The target is an XRE family transcriptional regulator from Methanomicrobiales. Its binding site combines a highly charged helical surface with neighboring strands and loops.

Target sequence: MPRKNKAIVRRLMKKGFDARMSKHIKLVFMYNGCDTGIRTWVSHGTKEISDRLLSRMAEQLNLSRQQFLDLIDCRLDEAGLVAVYKEMHLL

The starting binder is an antibody Fv: VH: EVQLVQSGAEVKKPGASVKVSCKASGYTFTDYLIYWVRQAPGQGLEWIGEIDTDSGETNFNEKFKSRATLTVDTSTSTAYLELSSLRSEDTAVYYCARGLSMKYWGQGTLVTVSS VL: DIQMTQSPSSLSASVGDRVTITCKASQNDIVWMAWFQQKPGKAPKGLIYSIRLLASGVPSRFSGSGSGTDFTLTISSLQPEDFATYYCQQSNDYTITFGQGTKVEIK

In silico complex, binder last:
């Protein structure tokens, strides 16, 4: 299934990310009402994001490519993401 | 344990090419990009480019785009940097690193270009 | 085409000093800034990722901060093992740029 930037943004917002509009669309993971500093970004537009840029987003979020794909493809929910980040001592 | 092990030092003449290998272990090779960075003696760090180890998609510093080639061999979990038309100013330690955070680095490969 | 300017280029400090290194970007809206430590003859070591996230195993005396174009690495109480060269690094969709480095020396 193609992955466009708008769909990725929408899915991440359902998983606890706050979207902030600037030169880029900035996405920051919020936990207990606090900015965690865990963040990624995408360019504005409707283009399909390349595999390299998907991997860049995963790396910005401290996730493996597979973990990020699980997140945006709804195999990993917000609670699961929190558990991953607690294991990493980021939360 | 994540490790990146690079090939040994090289001595080249101007105009030659060099190919540096970076063998990854301890993780799923196709899950992270491999980044290439160099450091000339007494100088800072300079990004060369990166490669998507799954798709083969590359991205280069414009300075190197015409002379650098990045490849991967997923069957051996190995990334390669080839730099052609070598000059004396290409004398540097060449590093591979895993992922944008560059938490894991290879040990470095010294490439010396002298006549 | 983002340039990263570190300051100072070098500094001398004593054990226990608070050390601050700055990195200024030529463009604003930076969301990724990493900091690296390098000792002579060794590969760089990651300290800080994504502006303020501490890499695992890095002592809490290291911290990162900043927004817009101005970013800092702070060492709250310098230790003997902290004498090294420090680099900032930014990335966007297309380029990765390092600062020129800041050498921290024993006073």
């Amino acid at each position: 299934m193609p992955r466009k930037n708008k769909a990725i943004v929408r899915r991440l917002m359902k998983k606890g990310f706050d979207a902030r509009m600037s030169k880029h669309i900035k996405l920051v993971f919020m936990y207990n009402g606090c900015d965690t500093g865990i963040r990624t970004w995408v360019s504005h537009g409707t283009k399909e994001i390349s595999d390299r840029l998907l991997s860049r987003m995963a790396e910005q979020l401290n996730l493996s490519r597979q973990q990020f794909l699980d997140l945006i493809d709804c195999r990993l929910d917000e609670a699961g993401l929190v558990a991953v980040y607690k294991e990493m001592h980021l939360l | 344990e994540v490790q990146l092990v690079q090939s040994g030092a090289e001595v080249k003449k101007p105009g030659a090419s060099v190919k540096v290998s970076c063998k990854a272990s301890g993780y799923t090779f196709t899950d992270y990009l491999i980044y290439w960075v160099r450091q000339a003696p007494g100088q800072g760090l300079e990004w060369i480019g990166e490669i998507d180890t799954d798709s083969g998609e590359t991205n280069f510093n414009e300075k190197f785009k015409s002379r650098a080639t990045l490849t991967v061999d997923t069957s051996t979990s190995t990334a390669y940097l080839e730099l052609s038309s070598l000059r004396s100013e290409d004398t540097a330690v060449y590093y591979c690193a895993r992922g944008l955070s560059m938490k894991y680095w290879g040990q470095g490969t010294l490439v010396t270009v002298s006549s | 085409d983002i340039q990263m300017t570190q300051s100072p280029s070098s500094l001398s400090a004593s054990v226990g000093d608070r050390v601050t290194i700055t990195c200024k970007a030529s463009q604003n809206d930076i969301v990724w800034m990493a900091w690296f430590q390098q000792k002579p003859g060794k590969a760089p070591k990651g300290l800080i990722y994504s502006i303020r996230l501490l890499a695992s195993g890095v002592p809490s005396r290291f911290s990162g901060s900043g927004s817009g174009t101005d970013f800092t690495l702070t060492i709250s109480s310098l230790q003997p093992e902290d004498f090294a060269t420090y680099y900032c690094q930014q990335s966007n969709d297309y380029t990765i740029t390092f600062g020129q480095g800041t050498k921290v020396e024993i006073k």

All structures and outcomes here are computed, with effects on binding predicted from modelled interfaces rather than measured. Numbering runs sequentially along each chain. Binder residues are marked heavy or light, and all others belong to the target.

The heavy chain faces helical residues Arg52, Ser55, Arg56, Glu59 and Arg65, while the light chain reaches strand residues Lys26, Arg39 and Trp41. Each mutant is built on and compared with the parent, the best design so far.

## Mutant 1

Q: Heavy Leu33 in CDR-H1 rests against Arg52, Ser55, Arg56 and Glu59, and its backbone hydrogen-bonds to Glu59. What does heavy p.Leu33Met do?

A: The mutant ranks higher and becomes the parent. Methionine keeps the same contacts, and heavy Asp52 gains a hydrogen bond to target Ser55. A flexible, unbranched side chain may fit this helix more comfortably.

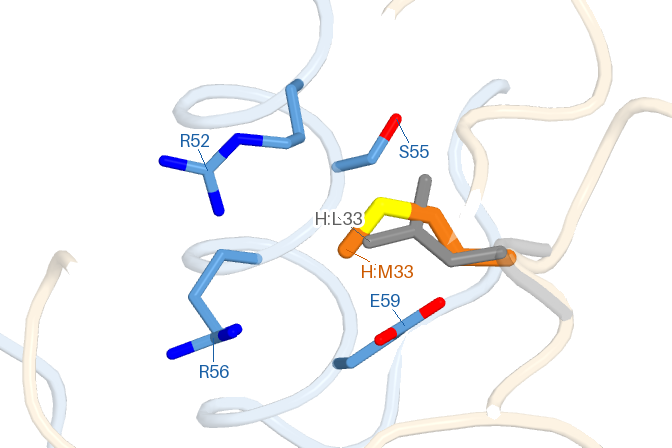
Heavy p.Leu33Met, with the old side chain gray, the new one orange, and target Arg52, Ser55, Arg56 and Glu59 blue. Each close-up shows one of several predicted models, with close polar atoms joined by dashes; the description keeps to bonds found in a majority of the models.

## Mutant 2

Q: Heavy Ser101 in CDR-H3 makes no consistent contact with the target. How does heavy p.Ser101Arg fare?

A: It is predicted to be very damaging. Arginine hydrogen-bonds to Asn62 and the backbones of Glu59 and Gln60, but heavy Tyr35 and light Asn92 lose their bonds to Arg56. Accommodating the long side chain probably disturbs the center of the interface.

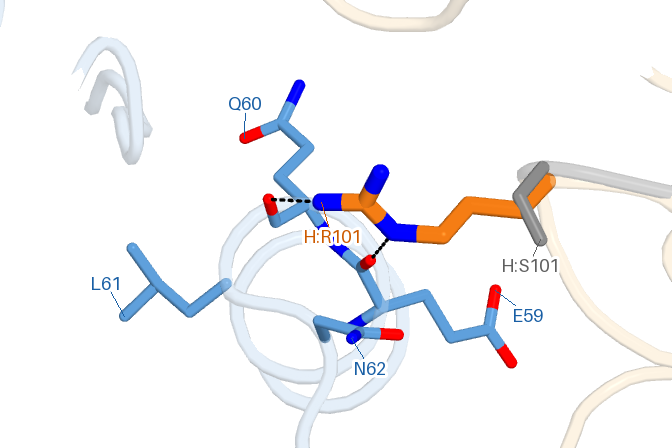
Heavy p.Ser101Arg beside target Glu59, Gln60, Leu61 and Asn62.

## Mutant 3

Q: Light Asp93 in CDR-L3 touches target Trp41 and Leu53, and hydrogen-bonds to Ser43 and, through its backbone, Arg52. What follows from light p.Asp93Gly?

A: The predicted effect is strongly negative. Glycine only grazes the target, and heavy Met33 and heavy Leu100 lose packing against Arg52 and Arg56, respectively. Removing the side chain may both cost contacts and loosen the loop.

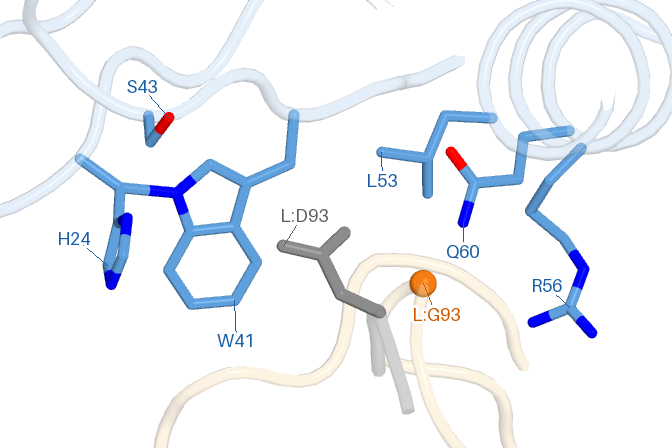
Light p.Asp93Gly among target residues including Trp41, Ser43 and Leu53.

## Mutant 4

Q: Light Arg52 in CDR-L2 forms a salt bridge with Asp35 and bonds to its backbone, while lying near the positive Arg39. What does light p.Arg52Gln change?

A: The rank is about the same, so the parent stays. Glutamine merely brushes Gly37 and Arg39. Relief from charge repulsion plausibly offsets the lost salt bridge.

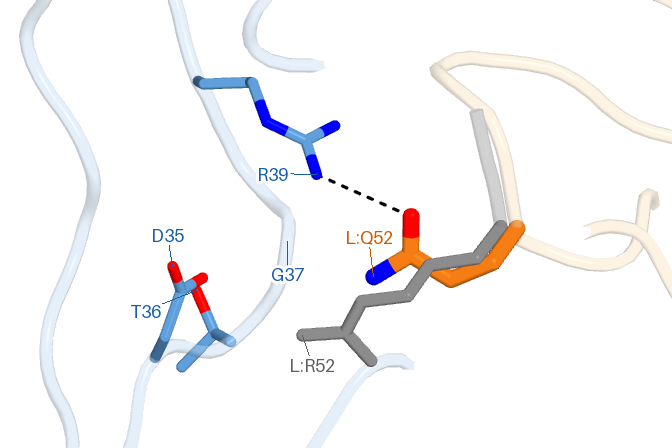
Light p.Arg52Gln near target Asp35, Thr36, Gly37 and Arg39.

## Mutant 5

Q: Heavy Tyr35 in CDR-H1 hydrogen-bonds to Arg56 and Glu59. Light Asn92 in CDR-L3 touches Trp41, and its backbone bonds to Arg56. What happens with heavy p.Tyr35His plus light p.Asn92Leu?

A: The pair ranks far lower. Leucine still meets Trp41 but loses the backbone bond, and histidine scarcely reaches Glu59. A disrupted network around Arg56 is a likely cause, though neither substitution can be blamed alone.

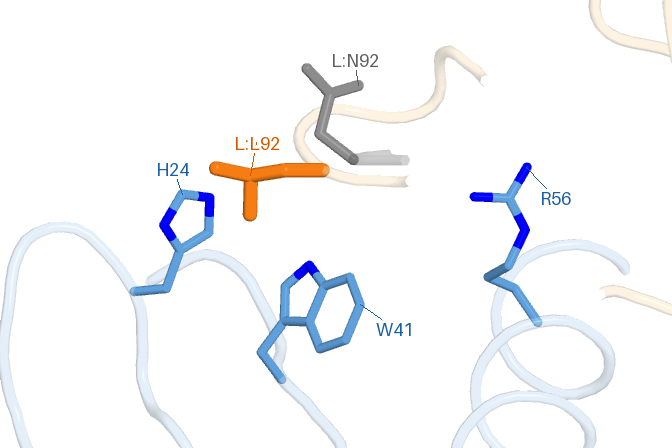
Light p.Asn92Leu with target His24, Trp41 and Arg56.

## Mutant 6

Q: Heavy Ser55 in CDR-H2 lies against Asp51, and light Asn92 contacts Trp41 and Arg56. How does heavy p.Ser55Pro with light p.Asn92Gly compare?

A: Together they are expected to hurt greatly. Proline retains the Asp51 contact, and glycine keeps the Arg56 bond but leaves Trp41. Heavy Asp54 trades its Arg65 salt bridge for a backbone hydrogen bond. Both substitutions alter backbone flexibility, so either loop could be responsible.

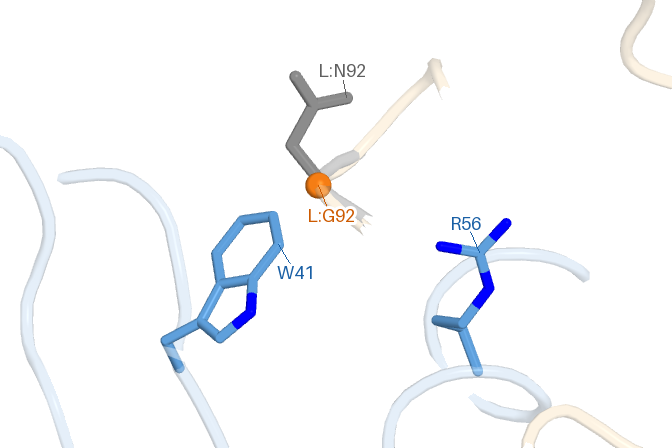
Light p.Asn92Gly next to target Trp41 and Arg56.

## Mutant 7

Q: Heavy Tyr35 bonds to Arg56 and Glu59, while heavy Gly99 in CDR-H3 just grazes Glu59. What comes of heavy p.Tyr35Trp with heavy p.Gly99Ser?

A: This mutant ranks far lower and cannot be placed reliably on the target. Tryptophan lacks tyrosine's hydroxyl, and both substitutions add bulk near Glu59, so lost bonds or crowding may contribute.

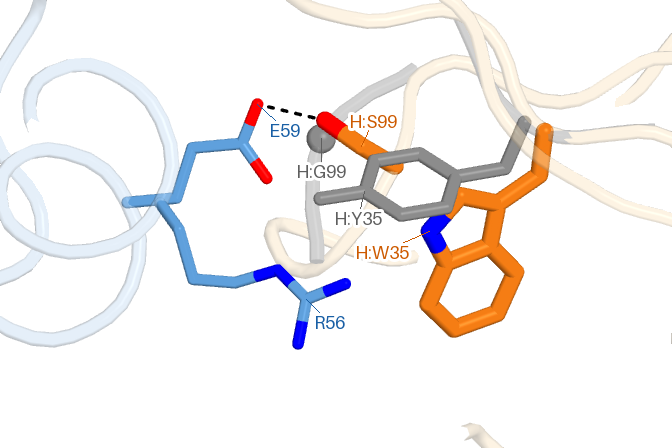
Heavy p.Tyr35Trp and heavy p.Gly99Ser with target Arg56 and Glu59.

## Mutant 8

Q: Heavy Tyr35 links Arg56 and Glu59, and light Arg52 pairs with Asp35. What is the effect of heavy p.Tyr35Val plus light p.Arg52Ser?

A: The combination is predicted to be severely damaging, and its binding geometry is uncertain. Valine cannot supply tyrosine's hydrogen bonds, which may explain the drop, but the light substitution could also play a part.

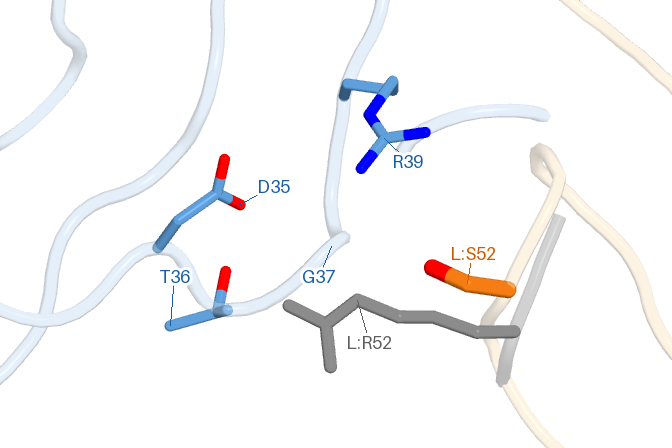
Light p.Arg52Ser beside target Asp35, Thr36, Gly37 and Arg39.

## Mutant 9

Q: Heavy Met33 nestles among Arg52, Ser55, Arg56 and Glu59. Where does heavy p.Met33Tyr rank?

A: It ranks far lower than the parent. No dependable arrangement emerges, so the new contacts are unknown. A rigid ring probably fits poorly where methionine can bend.

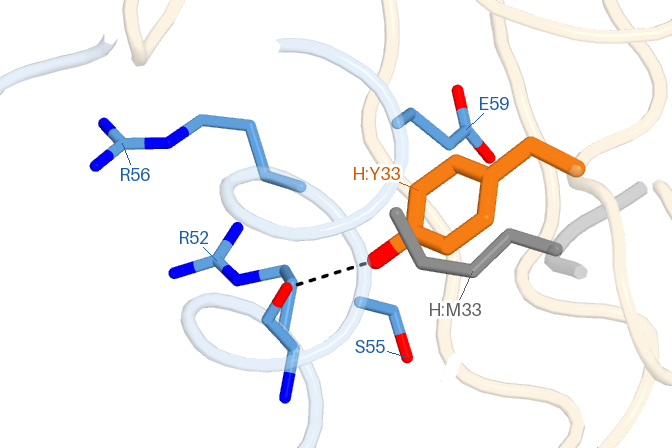
Heavy p.Met33Tyr with target Arg52, Ser55, Arg56 and Glu59.

## Mutant 10

Q: Light Ser91 in CDR-L3 has only glancing contact with Trp41 and Arg56. What does light p.Ser91Tyr do?

A: It is expected to hurt badly, and the modelled complex is unreliable. Although serine contributes little contact, there may be no room here for a large ring.

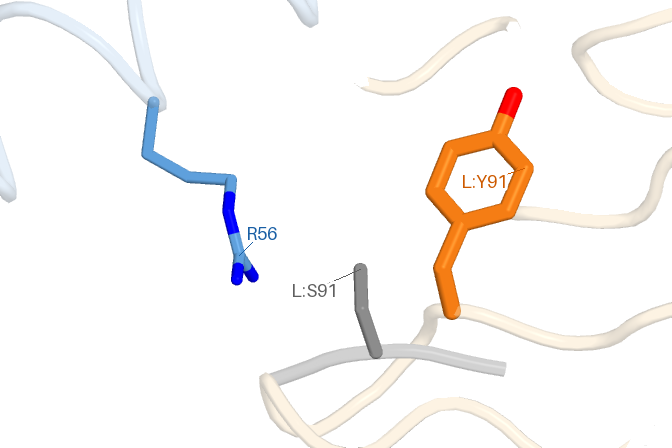
Light p.Ser91Tyr near target Arg56.

## Mutant 11

Q: Heavy Asp52 in CDR-H2 hydrogen-bonds to target Ser55 and the Arg52 backbone, and forms a salt bridge with Arg65. How does heavy p.Asp52Trp fare?

A: The predicted effect is large and negative, with no trustworthy placement of the binder. Tryptophan removes the negative charge and likely crowds a polar spot between arginines.

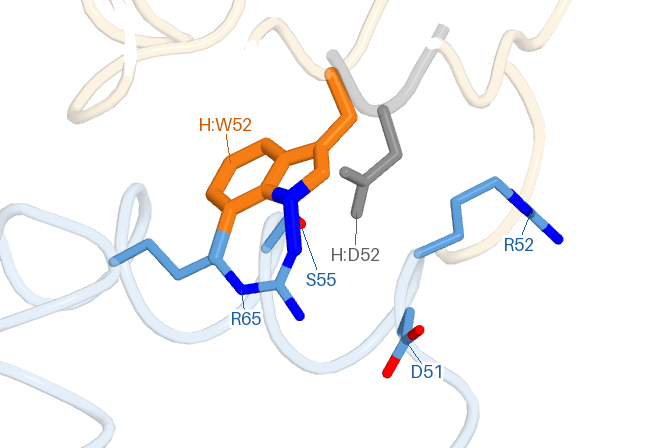
Heavy p.Asp52Trp among target Asp51, Arg52, Ser55 and Arg65.

## Mutant 12

Q: Heavy Glu57 in CDR-H2 forms a salt bridge with target Arg52 and bonds to its backbone and to Ser50. Light Leu53 in CDR-L2 covers Gly37 and Ile38. What follows from heavy p.Glu57Ala with light p.Leu53Asp?

A: The mutant ranks far lower, and its contacts cannot be read with confidence. Alanine gives up a charge pair, while aspartate puts charge against a nonpolar patch. Either could account for the result.

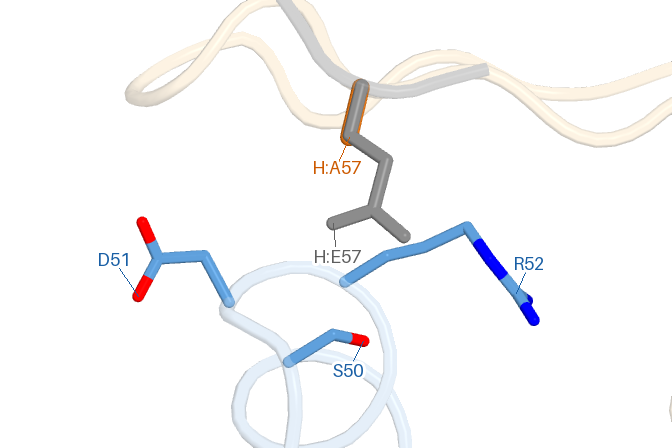
Heavy p.Glu57Ala, overlaid on the parent's pose, with target Ser50, Asp51 and Arg52.

## Mutant 13

Q: Heavy Tyr32 in CDR-H1 leans on Ser64, and heavy Asn59 in CDR-H2 on target Arg52. What happens with heavy p.Tyr32Ser plus heavy p.Asn59Leu?

A: The pair is predicted to be tolerated, with no clear gain, and is not kept. Serine leaves Ser64 and only skims Glu59, while leucine maintains the Arg52 contact. Neither original side chain appears essential, although opposing effects could cancel.

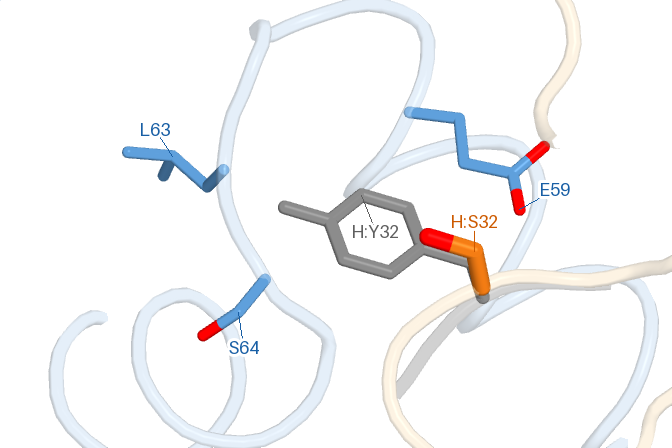
Heavy p.Tyr32Ser near target Glu59, Leu63 and Ser64.

## Mutant 14

Q: Light Val31 in CDR-L1 sits against Lys26 and Trp41, and light Ser91 grazes Trp41 and Arg56. How does light p.Val31Arg with light p.Ser91Ala compare?

A: The combination is predicted to be advantageous and becomes the parent. Arginine keeps valine's partners and adds packing and a hydrogen bond with His24, while alanine still makes little contact. The longer reach may outweigh losses elsewhere, including the salt bridge from heavy Asp52 to Arg65, but the credit cannot be assigned to either substitution.

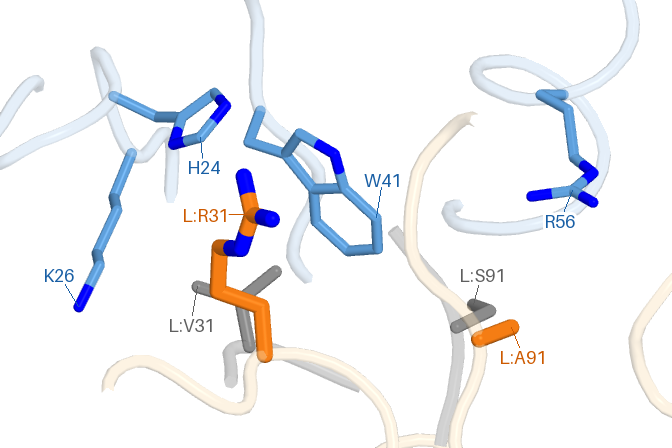
Light p.Val31Arg and light p.Ser91Ala with target His24, Lys26, Trp41 and Arg56.

## Mutant 15

Q: Heavy Gly99 lies just within reach of Glu59. What does heavy p.Gly99Tyr do?

A: It ranks lower. The ring makes only faint contact with Glu59 and Asn62. Heavy Tyr35 loses its bond to Arg56, and heavy Asp31 its bond to the Gln66 backbone, suggesting that the added bulk shifts other residues.

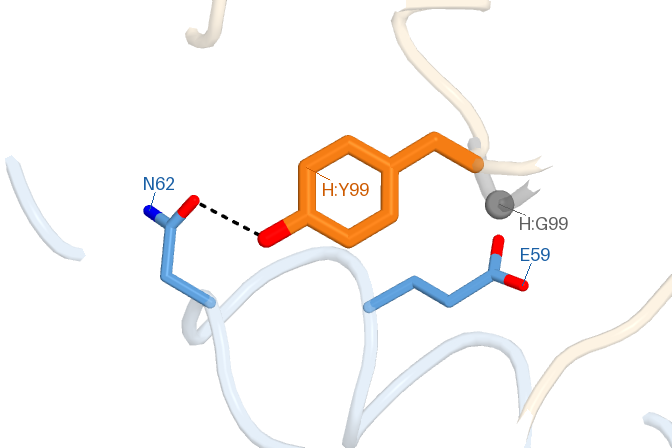
Heavy p.Gly99Tyr beside target Glu59 and Asn62.

## Mutant 16

Q: Heavy Asp54 in CDR-H2 rests against Arg65 and forms a salt bridge with it. What comes of heavy p.Asp54Ser?

A: The substitution is expected to help and is carried forward. Serine stays against Arg65 and hydrogen-bonds to it, while light Asp93 loses contact with target Arg52 and Leu53. These contacts do not readily explain the gain, though a neutral side chain may shed its surrounding water more easily.

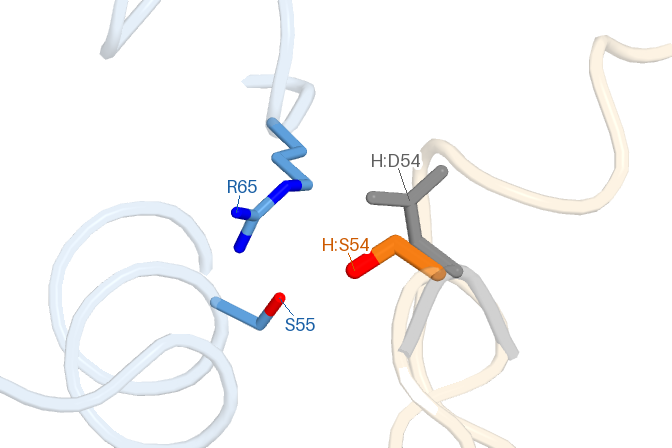
Heavy p.Asp54Ser with target Ser55 and Arg65.

## Mutant 17

Q: Light Ser50 in CDR-L2 hydrogen-bonds to Arg39 and the Gly37 backbone. What is the effect of light p.Ser50Ala?

A: The predicted effect is roughly neutral, and the parent is retained. Alanine loses these bonds and hardly meets either residue. The bonds may be worth little more than those the same groups would make with water.

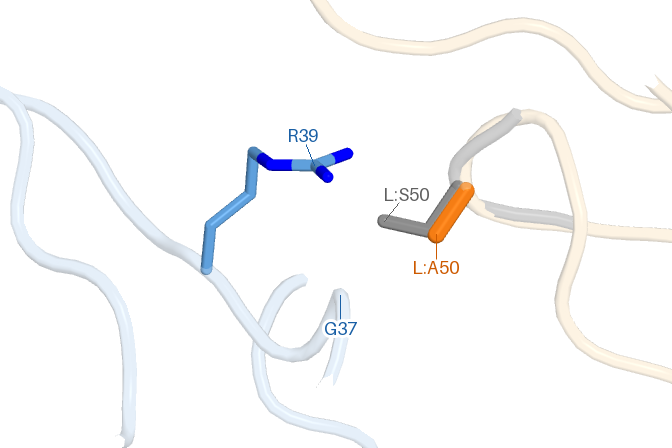
Light p.Ser50Ala next to target Gly37 and Arg39.

## Mutant 18

Q: Heavy Met33 contacts Arg52, Ser55, Arg56 and Glu59. How does heavy p.Met33His fare?

A: It is predicted to be highly damaging. Histidine keeps the other partners but loses Arg56, while heavy Asp52 and heavy Glu57 lose their bonds to target Ser55 and Ser50, respectively. As with tyrosine, a ring seems a poor match for this surface.

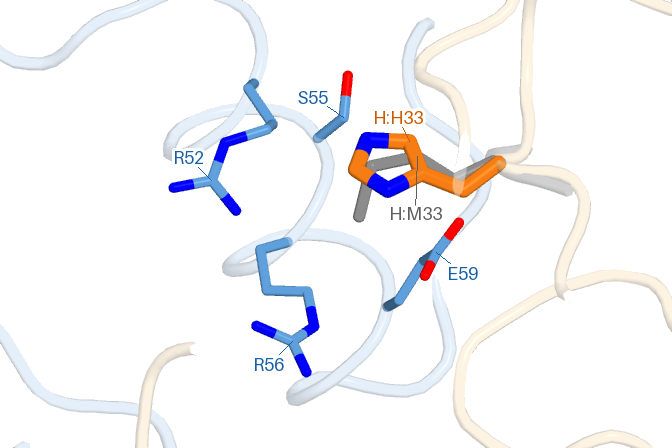
Heavy p.Met33His among target Arg52, Ser55, Arg56 and Glu59.

## The final design

Mutant 16 is the best overall and ranks far higher than the start. It carries heavy p.Leu33Met, heavy p.Asp54Ser, light p.Val31Arg and light p.Ser91Ala, and its interface is predicted with confidence.

Final sequence: VH: EVQLVQSGAEVKKPGASVKVSCKASGYTFTDYMIYWVRQAPGQGLEWIGEIDTSSGETNFNEKFKSRATLTVDTSTSTAYLELSSLRSEDTAVYYCARGLSMKYWGQGTLVTVSS VL: DIQMTQSPSSLSASVGDRVTITCKASQNDIRWMAWFQQKPGKAPKGLIYSIRLLASGVPSRFSGSGSGTDFTLTISSLQPEDFATYYCQQANDYTITFGQGTKVEIK

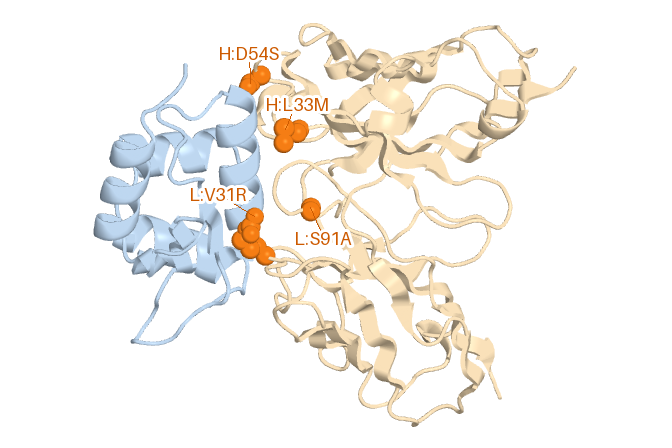
The final complex, with the target pale blue, the binder pale orange and side chains that differ from the start as orange spheres.

## What this target wants

The predictions favor a binder centered on target Arg52, Arg56 and Glu59. Heavy position 33 does best with flexible, nonpolar methionine. Heavy Tyr35 bonds to Arg56 and Glu59, and every mutant replacing it ranks far lower, though always with a second substitution. Heavy Glu50, heavy Asp52 and heavy Glu57 provide acidic partners for this arginine-rich helix, while small, polar serine is preferred to aspartate at heavy 54, beside Arg65.

Near His24 and Trp41, the predictions favor keeping light Asp93 and combining light Arg31 with light Ala91. There appears to be more freedom at light 50 and 52 and at heavy 32 and 59. The changes to avoid are rings at heavy 33, heavy 52, heavy 99 or light 91, arginine at heavy 101, and new contacts that come at the expense of the network around Arg56.